# Reading a Helical Interface: Substitutions in a Minibinder Against a DUF2635 Protein

A tryptophan stands on a helix of the target, a broad aromatic surface among arginines and acidic residues. Any binder that settles here has to give that ring suitable company while also answering the charges around it. The target is a DUF2635 domain-containing protein from Sphingomonas, and the binder is a small helical protein of 93 residues.

Everything below is computed, not measured: the structures are models, and each effect is judged by comparing how a structure prediction model scores the interfaces. Whether any of these designs binds in reality is unknown.

Target sequence: MSDRRFIKPAPGLSVHDPETGRPLVPQGRGVAWNSWWQRRWNDRDVIATTEAEIAAAEKAAEKAAAKAATKPAEGSTEQ

Starting binder sequence: SARERALESLRRRLEGIADTAESSLRRLINRKRNEPLSPEQRRELRRNFNRRMRDYAEDFEALARQTPFPGEKRRLRRDFYDRLRRLNRELSQ

Co-folded model of the target and the binder:
């Protein structure tokens, strides 16, 4: 019940998240550990992360999305 | 409708397991293609591949047992195992 771990997909992998019914987000999330996640871990399909790293990644993504929304002509081409 | 939403959820979740299985198994296929492996390493890789196929099939069937829609499940089941068979042939090449 209280075994919660913070994980994210290994780079380039698509890992189903049974709780959400969608792929596990690239930055990861905290999951209730079960046999599905144990198998993903044993196969190295997921790797460890931290709550702080997830929060930082989400904040960076939110900032990037807001910046892209205010620069439609430049949103897809960085100089 | 509630029935359409349930069917979409079943499809998404079962296809999610299948997509994860392919992603995971393809890493082993790519390792075999891109790395010089000893005969012992090839046998270990084959054992790992077979174990992953079994594990993903168990996960797929456990979810399929929990939900109705026998016609959709039959199609999703056929597609999943066809996909596993193709990956297995690809590893054997």
């Amino acid at each position: 019940m209280s075994d919660r771990r913070f994980i994210k997909p290994a780079p380039g992998l698509s890992v189903h998240d049974p709780e959400t019914g969608r792929p596990l987000v690239p930055q990861g999330r905290g999951v209730a550990w079960n046999s599905w996640w144990q198998r993903r871990w044993n196969d190295r399909d997921v790797i460890a992360t931290t709550e702080a790293e997830i929060a930082a990644a989400e904040k960076a993504a939110e900032k990037a999305a807001a910046k892209a929304a205010t620069k439609p002509a430049e949103g897809s081409t960085e100089q | 409708s509630a029935r359409e939403r349930a069917l979409e959820s079943l499809r998404r979740r079962l296809e999610g397991i299948a997509d994860t299985a392919e992603s995971s198994l393809r890493r082993l296929i790519n390792r075999k293609r891109n790395e010089p492996l000893s005969p012992e390493q090839r046998r270990e890789l084959r054992r790992n591949f077979n174990r992953r196929m079994r594990d993903y099939a168990e996960d797929f069937e456990a979810l399929a047992r929990q939900t109705p829609f026998p016609g959709e499940k039959r199609r999703l089941r056929r597609d999943f195992y066809d996909r596993l068979r193709r990956l297995n042939r690809e590893l054997s090449q």

The tryptophan is target Trp36. In the starting model, binder helix 1 lays Ile17 and Thr20 against it, and helix 2 adds Tyr56 and Asp59. Around this center, binder Arg27, Arg51 and Arg52 pair with target Asp43 and Asp45, while binder Glu58 and Asp59 pair with target Arg39 and Arg40. Helix 1 also follows the target loop that runs from Leu13 to Arg22.

Each variant is built on the incumbent, the best design so far, and replaces it only if its predicted binding is better. Before reading each outcome, try to guess it from the chemistry.

## 1. Ile17Leu and Ser23Thr

This variant makes two substitutions in binder helix 1, Ile17Leu and Ser23Thr. Predicted binding is greatly reduced, and the incumbent stays. In the incumbent, Ile17 packs against target Trp36, and the Ser23 side chain hydrogen-bonds to the backbone of target Ser14. The variant has no pose the model trusts, so there are no new contacts to compare. Both changes are conservative on paper: leucine is as greasy as isoleucine, and threonine keeps serine's hydroxyl. Nothing here shows which of them does the damage.

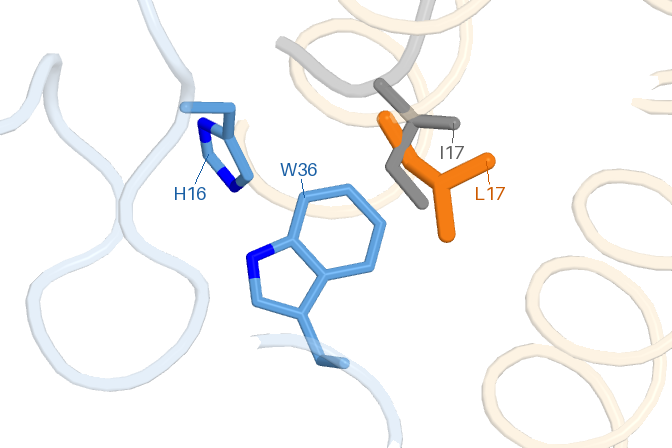
Ile17Leu near target His16 and Trp36, with the old side chain in gray, the new one in orange and the target's residues in blue. Only one of the repeated predictions is pictured each time, with dashes for its possible hydrogen bonds; the text goes by what most predictions agree on, which may be fewer bonds.

## 2. Ile17Leu

Here Ile17Leu is made alone. The modelled interaction again gets much weaker, so isoleucine remains in the incumbent. Ile17 packs on target Trp36, and with leucine the model once more fails to settle on a dependable arrangement. The two side chains have the same size and polarity and differ only in where they branch. A plausible inference is that the shape of the side chain matters at this spot, though without a reliable pose the contacts cannot confirm it.

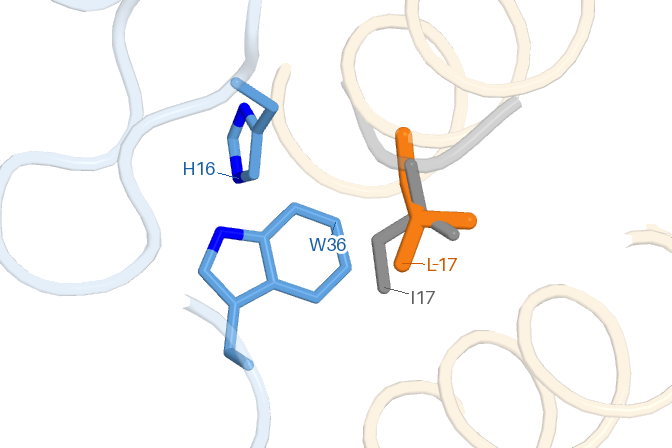
Ile17Leu near target His16 and Trp36.

## 3. Ser9Asp and Asp55Glu

Ser9Asp falls near the start of helix 1, and Asp55Glu is on helix 2. Together they are expected to enhance affinity by a large margin, and both are carried forward. Residue 9 has no steady target contact before or after. At position 55, the binder's backbone hydrogen bond to target Arg39 survives, as does the packing on that arginine, while the longer acid now comes near target Asp43, a like charge. Elsewhere, binder Arg12 packs on target Arg22 and binder Arg13 on target Gly21. These modest shifts do not explain so large a gain, and the two substitutions cannot be separated.

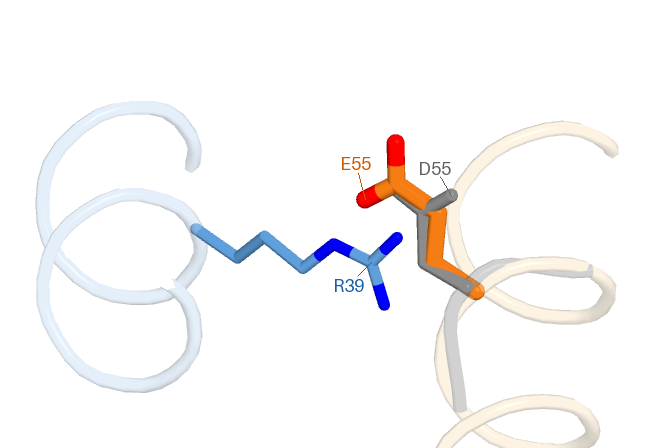
Asp55Glu beside target Arg39.

## 4. Ser23Asn and Tyr56Gly

Ser23Asn on helix 1 is paired with Tyr56Gly on helix 2. Predicted binding is essentially unchanged, and the incumbent keeps its serine and tyrosine. That is surprising, because Tyr56 packs on target Trp36 and Arg40 and hydrogen-bonds to target Arg40 and Asp45, all of which glycine gives up. Asn23 keeps only a marginal touch on target Ser14. Binder Thr20 gains packing on target Arg40 but loses it on target Val15. The contacts would suggest a loss, so the level result remains unexplained; one substitution may be offsetting the other.

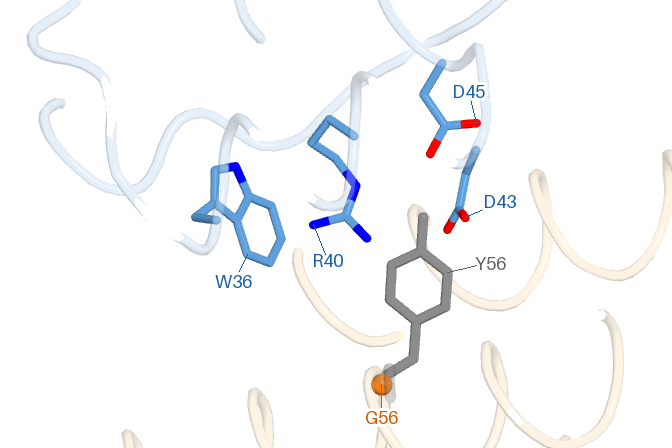
Tyr56Gly near target Trp36, Arg40, Asp43 and Asp45.

## 5. Tyr56Asp

Position 56 now receives an acid, Tyr56Asp, with no other change. It is expected to reduce affinity sharply, and tyrosine stays. Asp56 forms a salt bridge with target Arg40, but the packing on target Trp36 and Arg40 is gone, along with the hydrogen bonds Tyr56 made. The neighboring Glu55 also loses its backbone hydrogen bond to target Arg39. The likely reason is that a charged side chain is poorly suited to a place beside the tryptophan, and one new salt bridge does not make up for it.

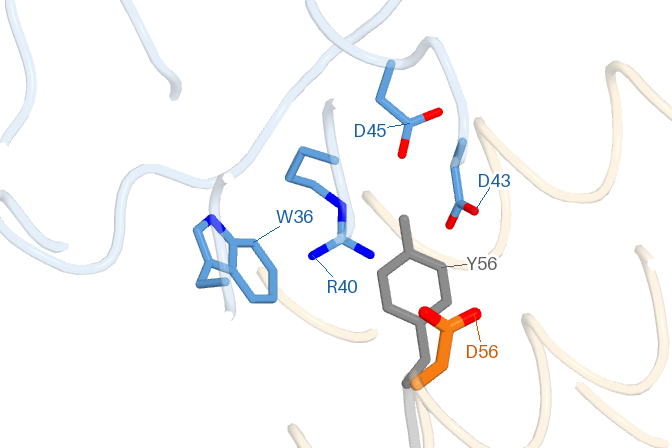
Tyr56Asp near target Trp36, Arg40, Asp43 and Asp45.

## 6. Arg27Gln and Asn48Leu

Arg27Gln on helix 1 comes with Asn48Leu on helix 2. The modelled interaction becomes far weaker, so neither substitution is kept. Arg27 is a busy residue in the incumbent: it packs on target Leu13, its side chain hydrogen-bonds to the backbone of target Arg44, and it forms a salt bridge with target Asp45. Asn48 only grazes target Asp43. The variant yields no trustworthy pose. Glutamine lacks the positive charge needed for the salt bridge, which may contribute, but leucine's part cannot be ruled out.

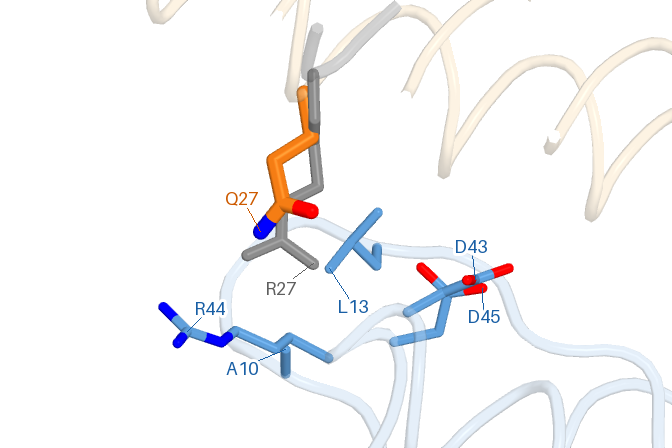
Arg27Gln near target Ala10, Leu13, Asp43, Arg44 and Asp45.

## 7. Asp19Ala and Glu55Asn

Asp19Ala on helix 1 joins Glu55Asn on helix 2. Predicted binding is improved, and both substitutions enter the incumbent. Asn55 retains the backbone hydrogen bond and the packing on target Arg39, and the like charge facing target Asp43 disappears. Residue 19 makes only slight contact, before and after. Several helix 1 contacts shift: binder Arg13 moves from target His16 to target Glu19, binder Ile17 reaches target Pro18, and binder Ser23 packs on target Ser14, while Arg12 loses contacts with target Gly21 and Arg22. Relief of the repulsion at Asp43 may help, but the same glutamate arrived in a much improved variant, so that cannot be the whole story.

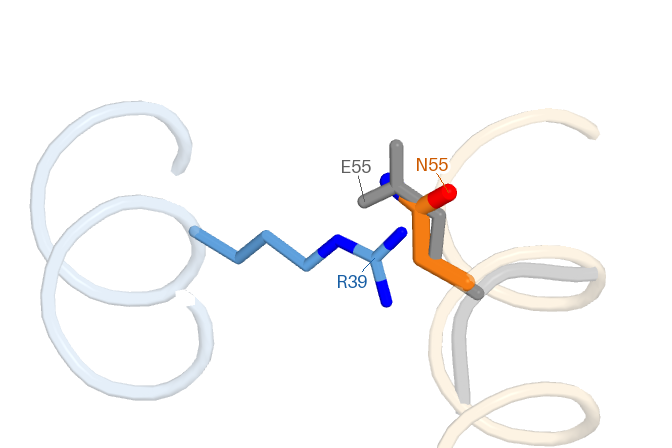
Glu55Asn beside target Arg39.

## 8. Tyr56Glu

Position 56 is revisited with the longer acid, Tyr56Glu. Predicted binding falls steeply, and tyrosine is retained. Glu56 gains a salt bridge with target Arg40, yet it loses the packing on target Trp36 and Arg40 and brings a like charge close to target Asp43. On helix 1, binder Ser23 loses its hydrogen bond to the backbone of target Ser14, and Ile17 loses its packing on target Pro18. As with aspartate, the inference is that a negative charge suits this partly aromatic, partly acidic surroundings badly, even with an arginine in reach.

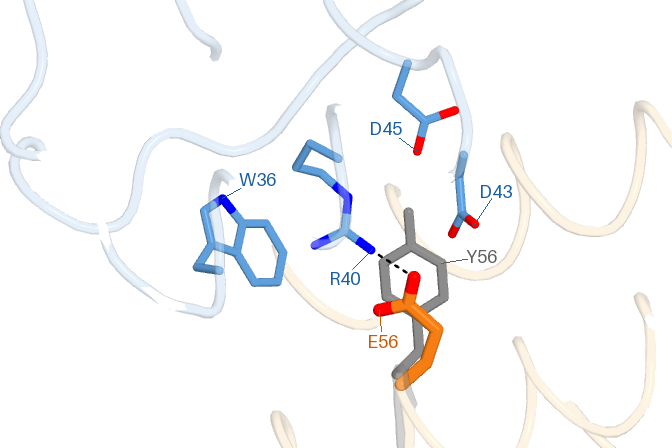
Tyr56Glu near target Trp36, Arg40, Asp43 and Asp45.

## 9. Tyr56Phe

Tyr56Phe removes a single hydroxyl from the ring. The substitution is expected to enhance affinity, and phenylalanine becomes part of the incumbent. Phe56 still packs on target Trp36 and Arg40; what vanishes is the tyrosine's hydrogen bond to Arg40, and binder Asp59 also loses its salt bridge with that arginine. So the prediction improves while polar contacts are lost. A reasonable inference is that the nonpolar ring is what counts beside the tryptophan, and that the hydroxyl adds little.

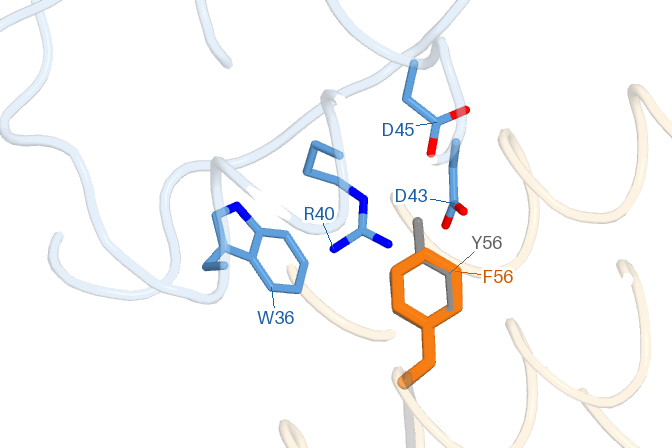
Tyr56Phe near target Trp36, Arg40, Asp43 and Asp45.

## 10. Arg52Tyr

On helix 2, Arg52Tyr exchanges a long cation for an aromatic ring. The modelled interaction is far weaker, and arginine stays. In the incumbent, the Arg52 side chain hydrogen-bonds to the backbone of target Asp43, packs on that residue, and forms salt bridges with target Asp43 and Asp45. The variant has no dependable pose. Tyrosine is neutral and cannot pair with the two acids, which probably accounts for at least part of the loss.

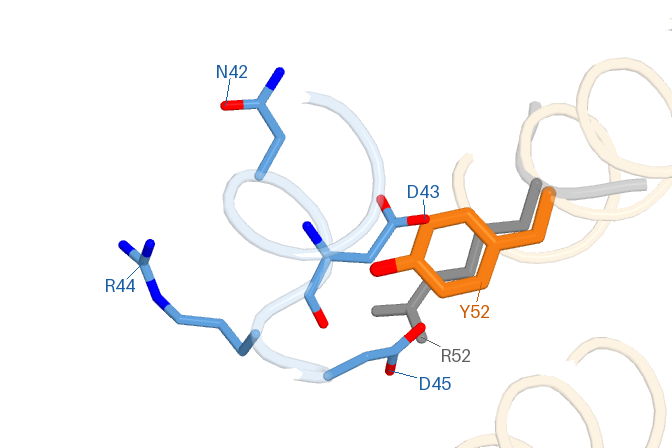
Arg52Tyr laid onto the earlier design's pose, near target Asn42, Asp43, Arg44 and Asp45.

## 11. Phe56Met

Phe56Met swaps the ring for a flexible, nonpolar chain. Predicted binding is reduced, though not drastically, and phenylalanine remains. Met56 packs on the same two target residues, Trp36 and Arg40, so the list of direct contacts looks intact. On helix 1, however, binder Arg13 gives up its salt bridge with target Glu19 and packs on target His16 instead, and the side chain of Arg12 switches its hydrogen bond from the backbone of target Thr20 to that of Gly21. Methionine is not aromatic, and that may make it the poorer partner for a tryptophan.

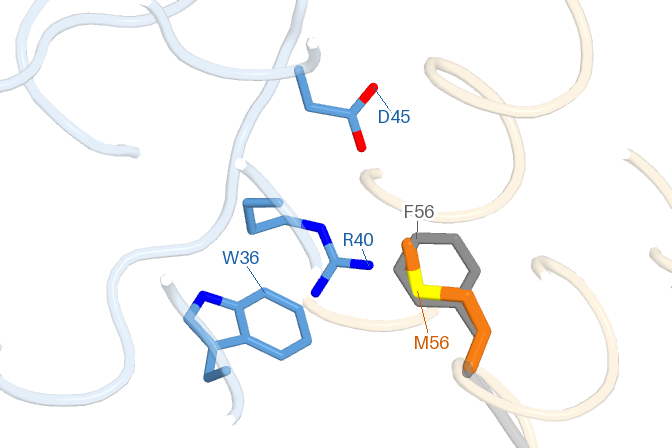
Phe56Met near target Trp36, Arg40 and Asp45.

## 12. Ser24Pro

Ser24Pro places a proline within helix 1. It is expected to reduce affinity severely, and serine is kept. Ser24 hydrogen-bonds to target Asp45, a contact proline's side chain cannot offer, and the variant leaves the model without a confident arrangement. Proline is also well known for disrupting helices when it falls inside them, so the likeliest explanation is damage to the binder's own fold as much as the missing contact.

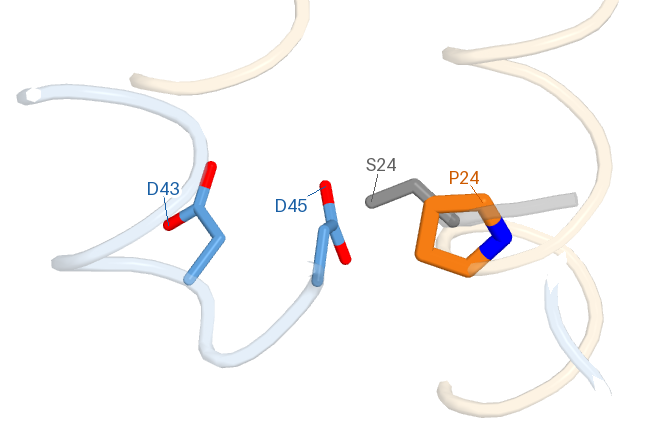
Ser24Pro near target Asp43 and Asp45.

## 13. Asn48Ser and Phe56Met

Methionine returns at position 56, now with Asn48Ser alongside it on helix 2. Predicted binding is again reduced, and the incumbent is unchanged. Met56 still packs on target Trp36 and Arg40. Ser48 loses even the faint touch Asn48 had on target Asp43. On helix 1, binder Arg12 no longer contacts target Thr20 or Gly21 as before, and Arg13 shifts its packing from target Glu19 to target His16. The result matches methionine's showing on its own, so Asn48Ser offers no evident rescue.

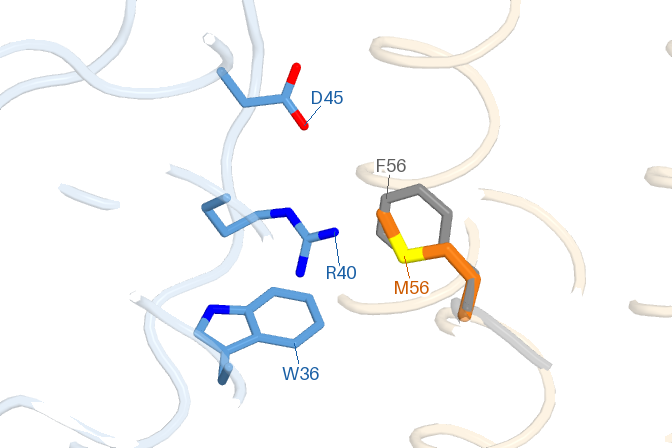
Phe56Met near target Trp36, Arg40 and Asp45.

## 14. Arg13Asn and Arg27Ala

Two helix 1 arginines are cut back at once, Arg13Asn and Arg27Ala. Predicted binding holds level, so the incumbent stands. Arg13 had packed on target Glu19 and Gly21, with a salt bridge to Glu19 and a side-chain hydrogen bond to the backbone of target Pro18; Asn13 turns to target His16 instead, packing and hydrogen-bonding there. Ala27 touches nothing, giving up the salt bridge with target Asp45 and the packing on Leu13. Binder Asp59 gains a salt bridge with target Arg40. The new contacts may offset the lost ones, but the contacts alone do not prove it.

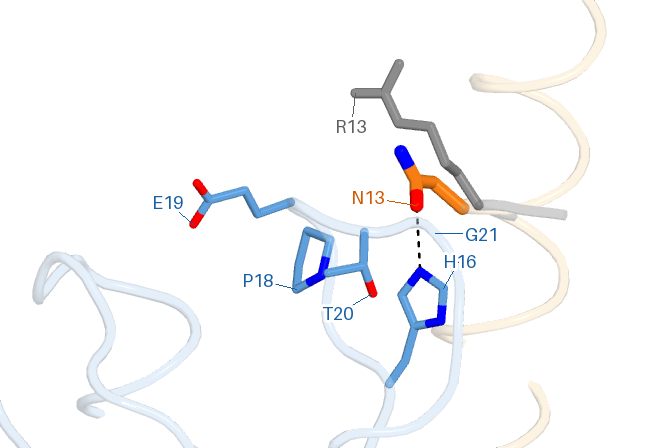
Arg13Asn near target His16, Pro18, Glu19, Thr20 and Gly21.

## 15. Arg12Ile and Arg52Met

Arg12Ile on helix 1 is combined with Arg52Met on helix 2. The modelled interaction weakens greatly, and both arginines are retained. Ile12 has only passing contact with target His16 and Gly21, where Arg12 had hydrogen-bonded to the backbone of target Thr20. Met52 still packs on target Asp43 but loses the salt bridges with Asp43 and Asp45. Binder Arg13 also loses its contacts with target Pro18 and Glu19. Removing positive charge opposite two acids is a likely cause, although Arg12Ile may share the blame.

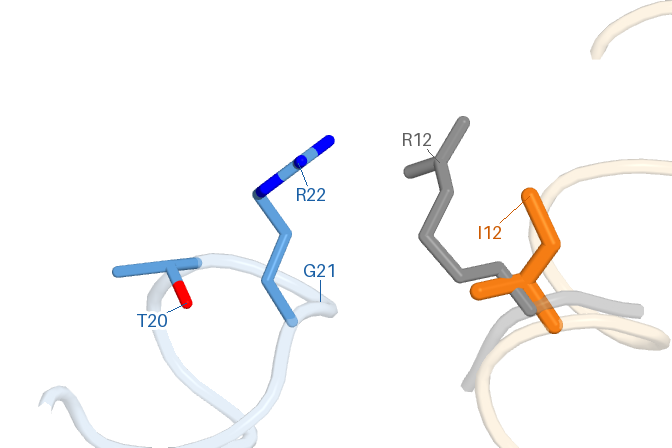
Arg12Ile near target Thr20, Gly21 and Arg22.

## 16. Arg12Lys and Arg13Phe

Neighboring helix 1 residues change together, Arg12Lys and Arg13Phe. Predicted binding is about the same, so neither is adopted. Lys12 keeps its packing on target Gly21 but not the hydrogen bond to the backbone of target Thr20. Phe13 trades the salt bridge with target Glu19 for packing on target His16, Pro18 and Trp36. In exchange, binder Ile17 loses its packing on Pro18, and binder Asp59 its packing on Trp36. The new ring may simply be taking over surface that other residues already used.

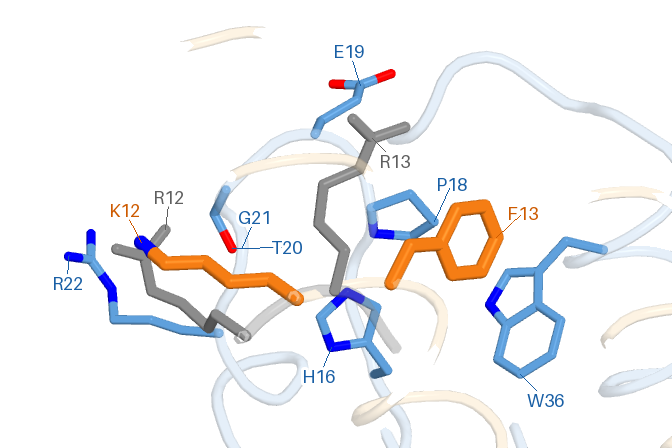
Arg12Lys and Arg13Phe near target His16, Pro18, Glu19, Thr20, Gly21, Arg22 and Trp36.

## 17. Gly16Ala and Ser24Arg

Gly16Ala and Ser24Arg both add bulk to helix 1. Predicted binding drops heavily, and the incumbent keeps the two small residues. The contacts, oddly, look richer: Ala16 packs on target His16 and Pro18, and Arg24 packs on target Leu13 and Asp45 and forms a salt bridge with Asp45. Against that, binder Arg12 loses its hydrogen bond to the backbone of target Thr20, and Arg13 its contacts with target Glu19. Crowding from the larger side chains is possible, but the contacts do not settle the matter or separate the two substitutions.

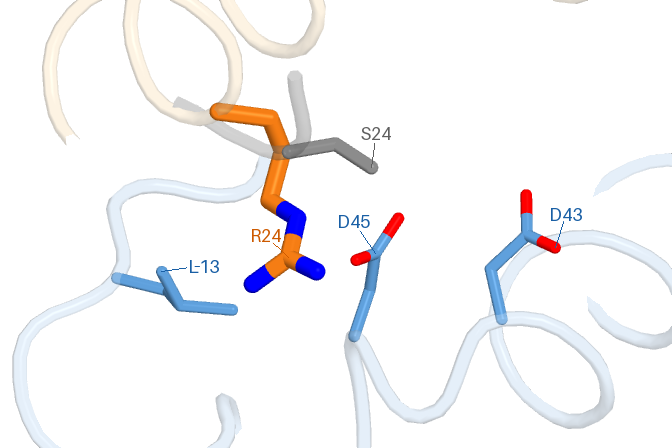
Ser24Arg near target Leu13, Asp43 and Asp45.

## 18. Ile17Arg and Leu63Ile

Ile17Arg puts a cation in the middle of helix 1, and Leu63Ile makes a subtle change on helix 2. Together they are expected to reduce affinity, and the incumbent survives. Arg17 packs on target His16, Pro18 and Trp36 and hydrogen-bonds to His16, more contacts than Ile17 had. Yet binder Arg12 and Arg13 lose their hydrogen bonds to the backbones of target Thr20 and Pro18, and residue 63 loses a faint touch on Pro18. A charge may fit less well than a greasy side chain here, though Leu63Ile could also contribute.

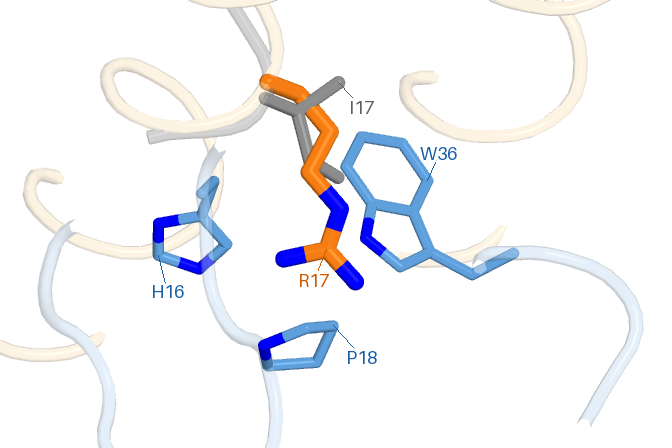
Ile17Arg near target His16, Pro18 and Trp36.

## The final design

The overall best is the incumbent from the Tyr56Phe variant. Relative to the start it carries Ser9Asp, Asp19Ala, Asp55Asn and Tyr56Phe, and its predicted binding is much improved, with an interface the model is confident in.

Final binder sequence: SARERALEDLRRRLEGIAATAESSLRRLINRKRNEPLSPEQRRELRRNFNRRMRNFAEDFEALARQTPFPGEKRRLRRDFYDRLRRLNRELSQ

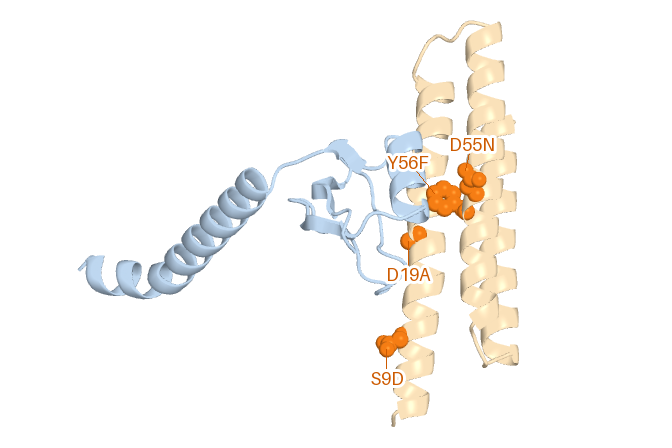
The whole final complex, with the target in pale blue, the binder in pale orange, and the side chains that differ from the start as orange spheres.

## What this target wants from a binder

The predictions favor an aromatic, uncharged side chain at binder position 56, against target Trp36 and Arg40. Phenylalanine does best, tyrosine next; methionine is weaker, and either acid is much worse despite its salt bridge with Arg40. Glycine held level with tyrosine, but only alongside Ser23Asn, so that result deserves caution.

Position 17, facing Trp36 from the other helix, favors isoleucine. Leucine alone is heavily penalized, and arginine also does worse, though in company with Leu63Ile.

Position 52 calls for a positive charge opposite target Asp43 and Asp45. Tyrosine alone fails there, and methionine fails in a pair. Position 24 favors the small serine: proline is a poor choice, and arginine fared badly alongside Gly16Ala.

The arginines at 12, 13 and 27 look more negotiable. Paired changes there sometimes left the prediction level, yet Arg12Ile and Arg27Gln each appeared in a pair that did much worse. At position 55, the backbone contact with target Arg39 persists through aspartate, glutamate and asparagine; asparagine is in the best design, but its own contribution was never isolated.

The broader lesson is that counting contacts is not enough. Here the predictions favor a nonpolar ring beside the tryptophan and arginine opposite the acids, and they disfavor acids at position 56 and proline within helix 1. Only experiments could show whether real binding follows.